Engineer: The target is the probable bacterial GTP-binding protein EngB: MDQTNTDKPINLNSARFLVSAHYKRDWPEPTRSELAFAGRSNVGKSSAINAITRRRGLAKTSKTPGRTQQIVFFELDCGHRLVDLPGYGFAKVPLDIRRHWERIISDYLANRETLRALILPMDARRPLTPLDRQMLDWSAAANLAVHILLTKSDKLSRNQAARALLSVRRELADVPRTTVQLFSAQTRTGVDEASKAIIGFLEAE

The starting binder is a nanobody: QVQLVESGGGLVQAGGSLRLSCAASGFTNSLGFMYWYRQAPGKEREWVAAIGSYSGSTEYADSVKGRFTISRDNAKNTVYLQMNSLKPEDTAVYYCYVVLGGEYWGQGTQVTVSA

Here is the predicted structure of the unmutated complex.
């Protein structure tokens, strides 16, 4: 059996809801390493979390206005955490909600000392949206590694997917500490690769 | 100590141009994403433009699109706002703003556009 709790292998399937936090004072006390997911809800962020953790329905797609401003913390058996950052669509978001989102996310990225990396899903058919670029700029300024998932890659031909991957890598050549892979929650393409990357970031603590 | 200092404001005739600067100091790395806001007398502060240092992303409020251009010099940690075809409704105090681990506002620079 496991001889100590800190020697437990990382099991992403052990992820369970811990808390939703609207304000910084609601953030759970840091214990071990954290890895955060960002991106728009319609790019498959929730599906990516669920595919990677093999937990159907763990992360939920928000279709209710006003519920997308919370940071959701999931905790693994080993004490490491997966964090689901709020995203927003650009349509019809009041300025006050947008400013609150910007304050919360930038504070988390800059000040959460246990955060090791950001996972950034982007739709492979339309990557590098304005929100994606904002997240990359903040992550670079915070000296934070970013691992990009080109999601819904099953919607592209093999050649189109390969071209999308190379194009994003080329465009991001000057952005520090970024990596990119193809990903499909539906076909599970790249799920094992993403899981290994996530485990590697958490273990590097 | 993080500081943002705006300059370049002044009085200008309608149709004229001004160039605002925002110099940033006290940051250990780049600023990531910088914003210009403005506040006219008796009105709420409103967003004007934004620029990212790594992505090259720029965004503009509809009211200034095509007339204002935001740019930055990463070596100087300075952001510029080139304001052309100025109108009396552009009269405001202009602020630069950064949100990264905290909110940081400059002191503001007055822009007055006379008819």
């Amino acid at each position: 059996m496991d001889q100590t709790n800190t020697d437990k292998p990382i099991n992403l399937n052990s992820a369970r809801f811990l808390v939703s936090a609207h304000y910084k004072r609601d953030w759970p006390e840091p214990t071990r390493s954290e890895l955060a997911f960002a991106g728009r809800s319609n790019v498959g962020k929730s599906s990516a979390i669920n595919a990677i953790t093999r937990r159907r329905g763990l992360a939920k797609t928000s279709k209710t206005p006003g519920r997308t401003q919370q940071i959701v913390f999931f905790e693994l058996d080993c004490g490491h955490r997966l964090v689901d950052l709020p995203g927003y669509g650009f349509a019809k978001v009041p300025l006050d909600i947008r400013r609150h989102w910007e304050r919360i996310i930038s504070d988390y990225l800059a000040n959460r000392e246990t955060l090791r990396a950001l996972i950034l899903p982007m739709d492979a058919r339309r990557p590098l949206t304005p929100l994606d670029r904002q997240m990359l700029d903040w992550s670079a300024a915070a000296n934070l590694a970013v691992h990009i998932l080109l999601t819904k890659s099953d919607k592209l031909s093999r050649n189109q997917a390969a071209r999308a991957l190379l194009s994003v890598r080329r465009e991001l050549a000057d952005v520090p500490r970024t990596t990119v892979q193809l990903f499909s929650a539906q076909t599970r393409t790249g799920v094992d690769e993403a899981s290994k990357a996530i485990i590697g970031f958490l273990e590097a603590e | 100590q993080v500081q943002l200092v705006e300059s370049g404001g002044g009085l200008v005739q309608a149709g004229g141009s001004l160039r605002l600067s925002c110099a940033a100091s006290g940051f250990t790395n780049s600023l990531g994403f910088m914003y210009w806001y403005r506040q006219a007398p008796g009105k709420e502060r409103e967003w004007v433009a934004a620029i990212g240092s790594y992505s090259g992303s720029t965004e503009y409020a509809d009211s200034v699109k095509g007339r204002f251009t935001i740019s930055r010099d990463n070596a100087k940690n300075t952001v510029y706002l080139q304001m052309n075809s100025l109108k009396p409704e552009d009269t405001a105090v202009y602020y630069c703003y950064v949100v990264l681990g905290g909110e940081y506002w400059g002191q503001g620079t007055q822009v007055t556009v006379s008819a």

How does it sit?

Analyst: Every structure and binding outcome here is computed, and none is measured. Numbering runs sequentially along each chain, with no antibody scheme. The nanobody lies across a mostly helical surface. In CDR1, Phe33 rests on the target's Gln134 and Asp137, while Tyr35 hydrogen-bonds to Glu102 and Gln134. In CDR2, Ser53, Tyr54 and Ser55 hydrogen-bond to the target's Asp137, and Glu59 pairs with its Arg98. CDR3 reaches the target's Glu102, Arg103, Asn111, Trp138 and Ala141. This is our initial template, the best design so far.

Engineer: Is the target predicted to be bound less tightly after S55G?

Analyst: Yes, much less tightly. The binder's Ser55 lies against the target's Arg133 and bonds to Asp137 through both backbone and hydroxyl. With glycine, no reliable pose emerges. Losing the hydroxyl and making CDR2 more flexible could both contribute. The template stays.

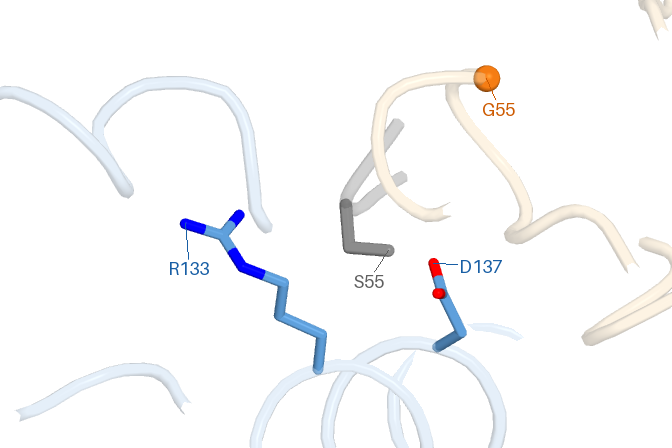
S55G overlaid on the earlier pose near Arg133 and Asp137, with the old side chain gray, the new one orange and target residues blue. Throughout, dashed lines are the polar contacts of just the one model drawn; the discussion ignores those that don't recur across predictions.

Engineer: How would you classify the predicted effect of F33I/V99L on affinity?

Analyst: Affinity-enhancing. The binder's Ile33 keeps the target's Gln134 and trades Asp137 for Trp138. In CDR3, Leu99 retains valine's contacts with the target's Glu102 and Arg103 and also packs against Ser106 and Trp138, its backbone bond moving from Trp138 to Ser106. Elsewhere, the binder's Ser30 gains a bond to the target's Ala141 backbone, and Tyr35 loses its hydrogen bonds. Better nonpolar packing around the tryptophan is a plausible reason, though neither mutation can be credited alone. This becomes the template.

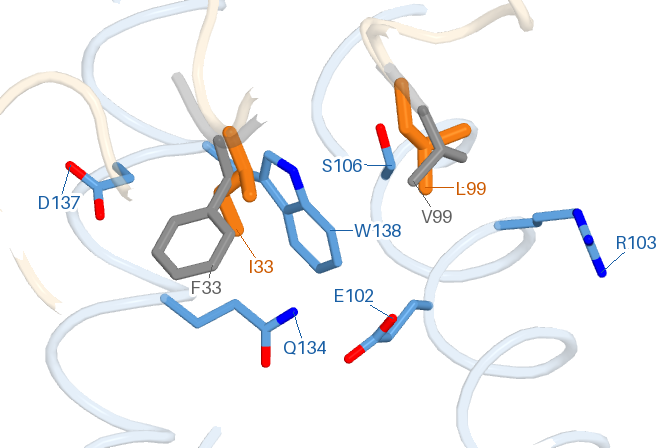
F33I/V99L with the target's Glu102, Arg103, Ser106, Gln134, Asp137 and Trp138.

Engineer: For E59W/G101F, which way is binding expected to move?

Analyst: Sharply downward. In the template, Glu59 of CDR2 forms a salt bridge with the target's Arg98, and the backbone of Gly101 in CDR3 bonds to Ser106 and Asn111. The variant has no dependable pose. Tryptophan removes the charge and phenylalanine may crowd a close approach, but their effects cannot be separated. Neither is kept.

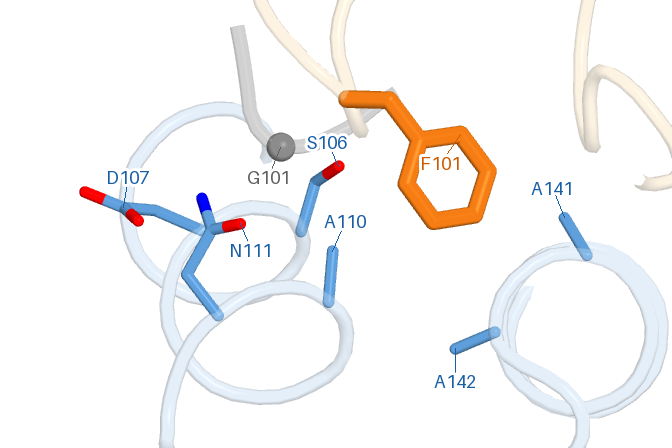
G101F overlaid on the earlier pose near the target's Ser106, Ala110, Asn111 and Ala141.

Engineer: Is predicted binding lower or higher after S55T?

Analyst: Higher. Threonine preserves serine's hydrogen bonds to the target's Asp137 and its contact with Arg133, and now packs against Asp137 too. The binder's Ile33 and Tyr54 also settle against that aspartate, and Tyr54 against Ala141. The added methyl seems to tighten the fit without sacrificing the hydroxyl. The gain comes even though the binder's Asn29 and Ser30 lose their contacts with Ala141 and Glu59 loses its salt bridge. S55T joins the template.

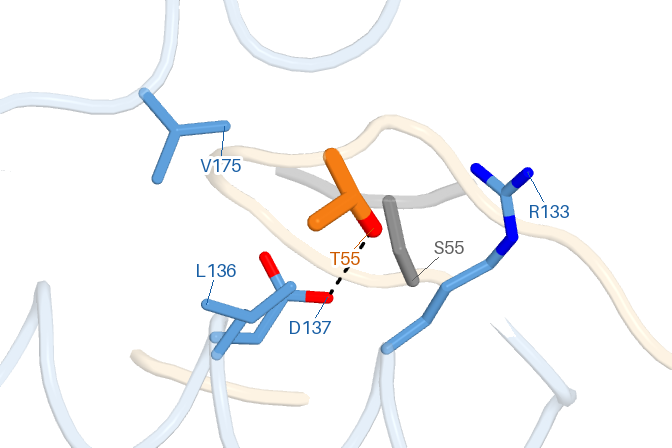
S55T with the target's Arg133, Leu136, Asp137 and Val175.

Engineer: What does S53G do to the modelled interaction?

Analyst: Nothing notable. Ser53 in CDR2 now only grazes the target's Asp137, as does glycine, so its side chain probably contributes little. The binder's Leu99 loses a backbone bond to the target's Ser106 without evident cost. We keep serine.

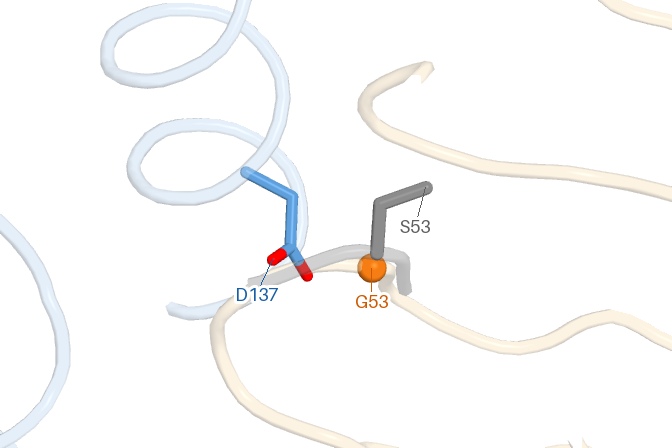
S53G beside the target's Asp137.

Engineer: Should we expect a looser hold on the target after G32Y?

Analyst: Yes, far looser. Gly32 in CDR1 lightly brushes the target's Asp137 and Ala141, and with tyrosine no convincing pose is found. A ring may not fit there, or the loop may need a backbone shape that glycine allows. Glycine stays.

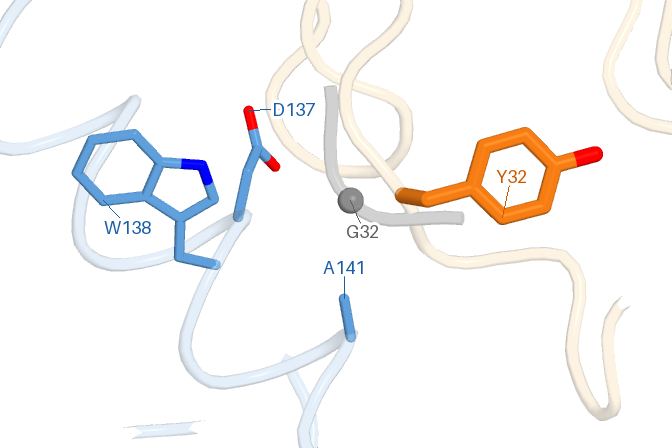
G32Y with the target's Asp137, Trp138 and Ala141.

Engineer: Is I33L/T55S predicted to enhance affinity, reduce it or be neutral?

Analyst: To reduce it. The binder's Leu33 still meets the target's Gln134 and Trp138 but leaves Asp137. Ser55 keeps its hydrogen bonds yet no longer packs on Arg133 or Asp137. The binder's Tyr54 also loses packing, and new bonds to the target's Ala141 and Asp174 backbones do not compensate. Undoing S55T probably explains some of the decline, while leucine's share is unknown. The template is unchanged.

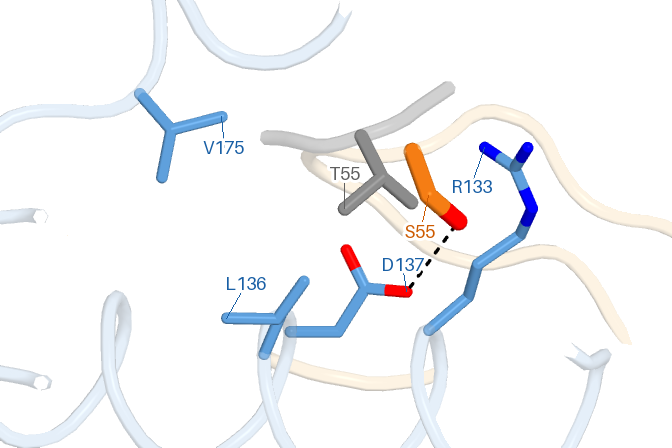
T55S with the target's Arg133, Leu136, Asp137 and Val175.

Engineer: In which direction does G32H move predicted binding?

Analyst: Steeply downward. Histidine packs against the target's Ala141, which glycine only skims, but the binder's Leu99 loses its packing on Trp138. As with tyrosine, a ring at this CDR1 position seems to disturb the fit, here possibly as far as CDR3. We retain glycine.

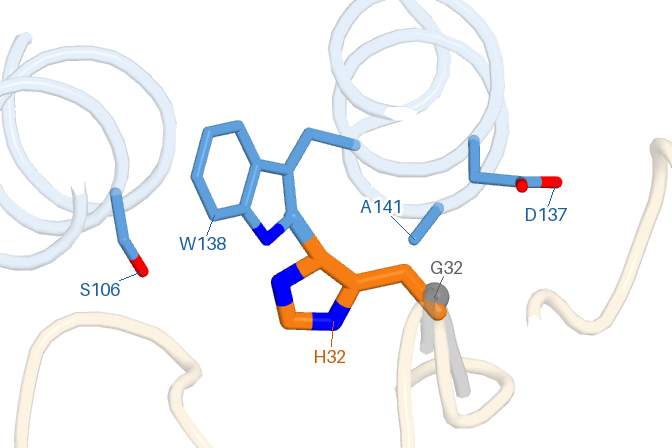
G32H with the target's Ser106, Asp137, Trp138 and Ala141.

Engineer: Does L31V leave the computed binding lower or higher?

Analyst: Higher. Leucine and valine at this CDR1 position both make only marginal contact with the target's Ala141, so the contacts do not explain the gain. The shorter, branched side chain might favor a suitable loop shape. Val31 enters the template.

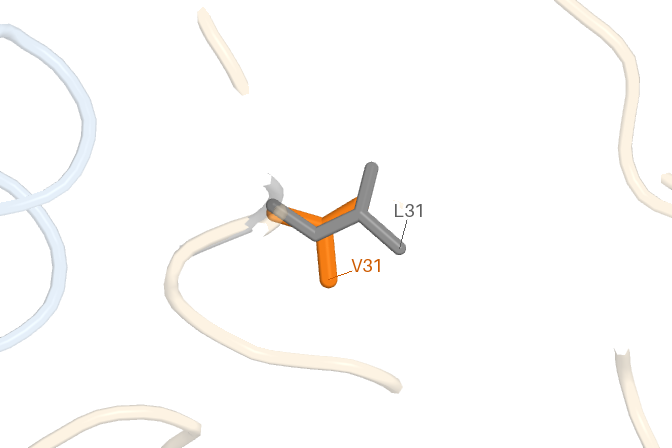
L31V, with no target residue close enough to be drawn.

Engineer: What is G52K expected to do to the interaction?

Analyst: Loosen it. Gly52 in CDR2 scarcely reaches the target's Asp137, whereas lysine lies against Arg133, Gln134 and Asp137. The binder's Ser53 and Thr55 gain backbone bonds, while Ser57 loses its contact with Arg133. The new contacts may not repay the cost of squeezing a long, positive side chain beside an arginine. The mutation is dropped.

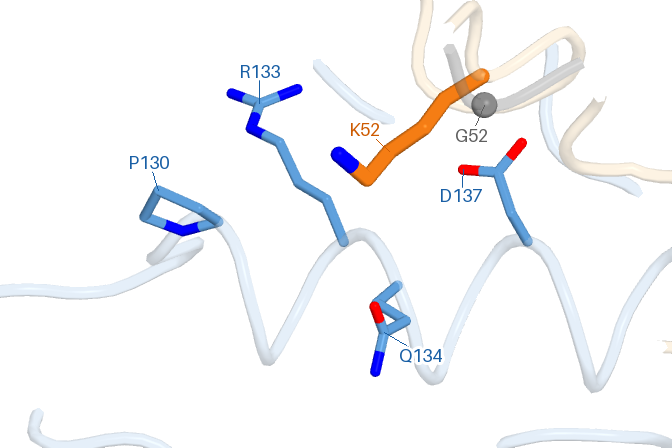
G52K with the target's Pro130, Arg133, Gln134 and Asp137.

Engineer: Is the target bound less tightly in the prediction for L100G/G101V?

Analyst: No, about equally tightly. In CDR3, Leu100 rests on the target's Ala141, while glycine there only brushes Ser106, Ala110 and Trp138. Val101 gives up Gly101's backbone bonds to Ser106 and Asn111 and instead packs against Ala141 and Ala142. Valine seems to take over leucine's nonpolar role. With no net gain, the template stands.

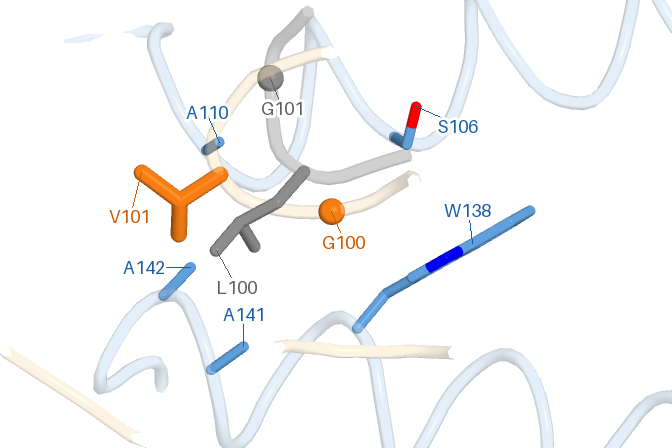
L100G/G101V, with the old binder overlaid on the new pose, near the target's Ser106, Ala110, Trp138, Ala141 and Ala142.

Engineer: How do the predictions classify Y35I/G52N?

Analyst: Strongly affinity-reducing. In the template, Tyr35 in CDR1 only lightly touches the target's Gln134 and Trp138, and Gly52 in CDR2 grazes Asp137. The variant yields no trustworthy pose. Asparagine may crowd position 52, as lysine perhaps does, or tyrosine may support the binder's own loops. The pair cannot tell us which, and neither is adopted.

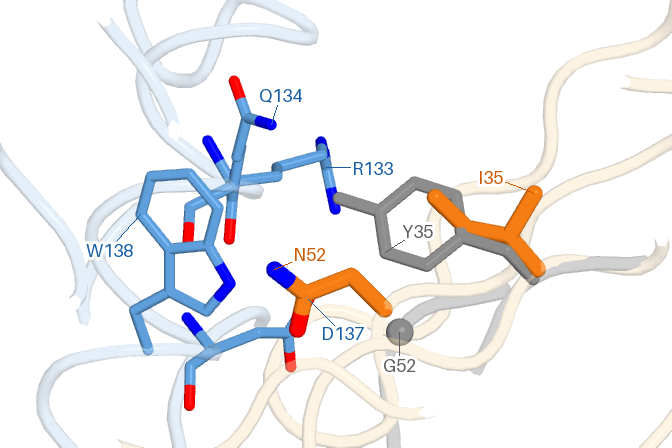
Y35I/G52N overlaid on the earlier pose near the target's Arg133, Gln134, Asp137 and Trp138.

Engineer: Which way does modelled binding go with I33V?

Analyst: Essentially nowhere. Valine in CDR1 covers the same target residues as isoleucine, namely Gln134, Asp137 and Trp138, and the binder's Glu59 gains a contact with the target's Pro130. Both side chains branch close to the backbone, and isoleucine's extra carbon appears dispensable. Ile33 remains.

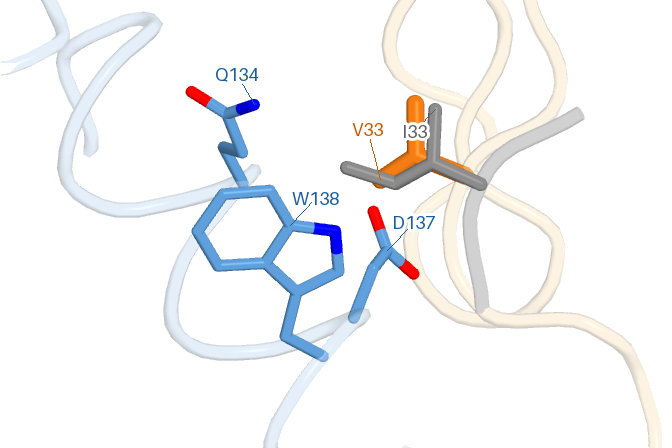
I33V with the target's Gln134, Asp137 and Trp138.

Engineer: Is expected binding lower or higher after L100F?

Analyst: Neither, it is much the same. The binder's Leu100 leans on the target's Ala141. Phenylalanine spreads over Ala110, Trp138, Ala141 and Ala142, and adds a backbone bond to Ser106. This part of CDR3 apparently has room for a ring, though the wider contact brings no clear benefit. We keep leucine.

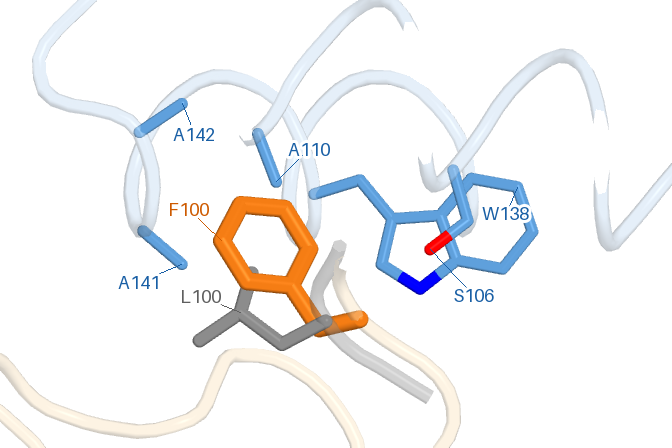
L100F with the target's Ser106, Ala110, Trp138, Ala141 and Ala142.

Engineer: What does S53A do to the predicted interaction?

Analyst: It leaves it about as it is. Alanine, like serine, sits at the fringe of the target's Asp137. Together with the glycine variant, this suggests that CDR2 needs no hydroxyl at position 53. The template keeps Ser53.

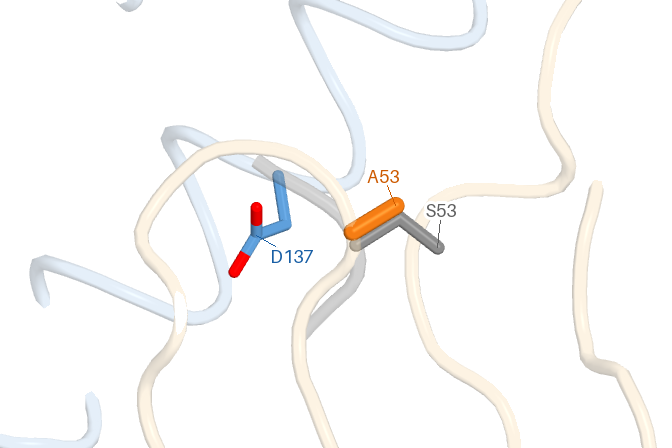
S53A beside the target's Asp137.

Engineer: Is the target expected to be held less tightly after T55I/L99F?

Analyst: Yes, far less tightly. The binder's Thr55 hydrogen-bonds to the target's Asp137, and Leu99 nestles among Glu102, Arg103, Ser106 and Trp138. The variant gives no reliable pose. Isoleucine has no hydroxyl to offer the aspartate, and phenylalanine may be too broad for leucine's site. Either or both could be responsible, and the template stays.

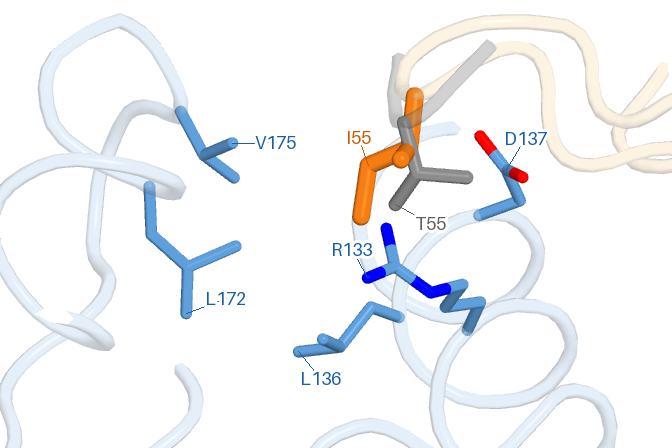
T55I overlaid with the target's Arg133, Leu136, Asp137, Leu172 and Val175 in view.

Engineer: How would you classify Y35R/L99F for predicted affinity?

Analyst: Strongly affinity-reducing. The binder's Arg35, like tyrosine, makes only faint contacts, including one with the target's Glu102. Phe99 keeps Arg103 and Ser106 and reaches Asp107, but loses leucine's packing on Glu102 and Trp138 and its backbone bond to Trp138. The binder's Gly101 also loses its bond to Asn111. The ring may displace CDR3, although L99F never appears alone and arginine could share the blame. Neither is carried forward.

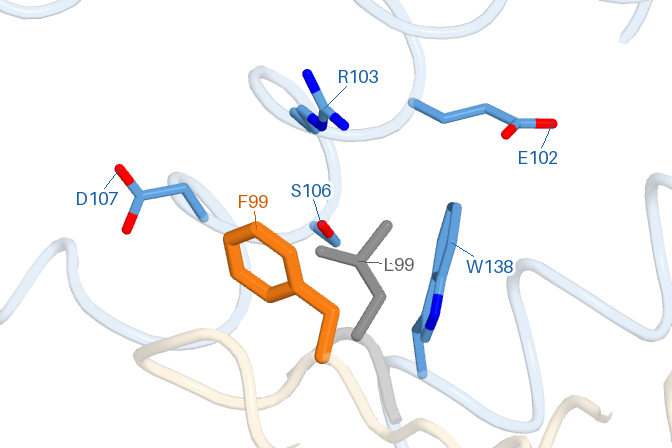
L99F with the target's Glu102, Arg103, Ser106, Asp107 and Trp138.

Engineer: Which design is best overall?

Analyst: The one carrying L31V/F33I/S55T/V99L, which has a confidently modelled interface and is predicted to bind far better than the start: QVQLVESGGGLVQAGGSLRLSCAASGFTNSVGIMYWYRQAPGKEREWVAAIGSYTGSTEYADSVKGRFTISRDNAKNTVYLQMNSLKPEDTAVYYCYVLLGGEYWGQGTQVTVSA

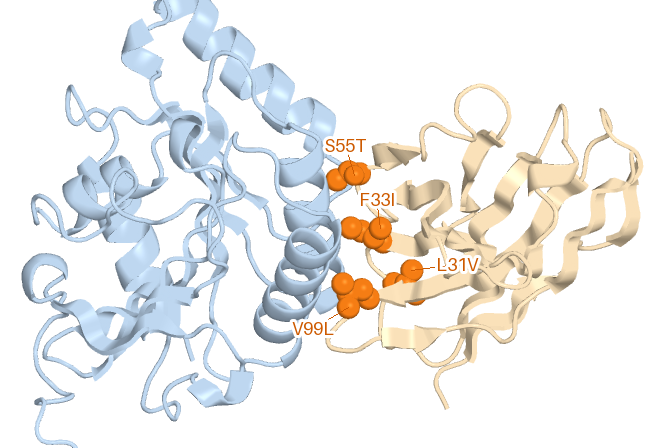
The whole final complex, with the target pale blue, the binder pale orange and side chains that differ from the start as orange spheres.

Engineer: So what does this target want from a binder?

Analyst: The predictions favor a close fit around the target's Asp137 and Trp138. At binder position 55 they favor threonine, whose hydroxyl bonds to Asp137 while the residue packs against it and Arg133. Beside it, Tyr54 bonds to Asp137 through its backbone and covers Ala140, Ala141, Val175 and Pro176. Trp138 is best met by aliphatic side chains, isoleucine or valine at binder position 33 together with leucine at 99. CDR3 also supplies Gly101's backbone bonds to the target's Ser106 and Asn111, and Glu103's salt bridge to its Arg103. Valine is favored over leucine at position 31, for unclear reasons.

Position 53 tolerates several small residues, and position 100 accepts leucine or phenylalanine. The predictions argue against rings at 32, lysine at 52 and losing the hydroxyl at 55. Phenylalanine at 99 or 101, tryptophan at 59 and replacing Tyr35 are suspect only from paired mutations. Added contacts alone do not reliably improve predicted binding, so the safer choice is a modest side-chain change that preserves the fit around Asp137 and Trp138.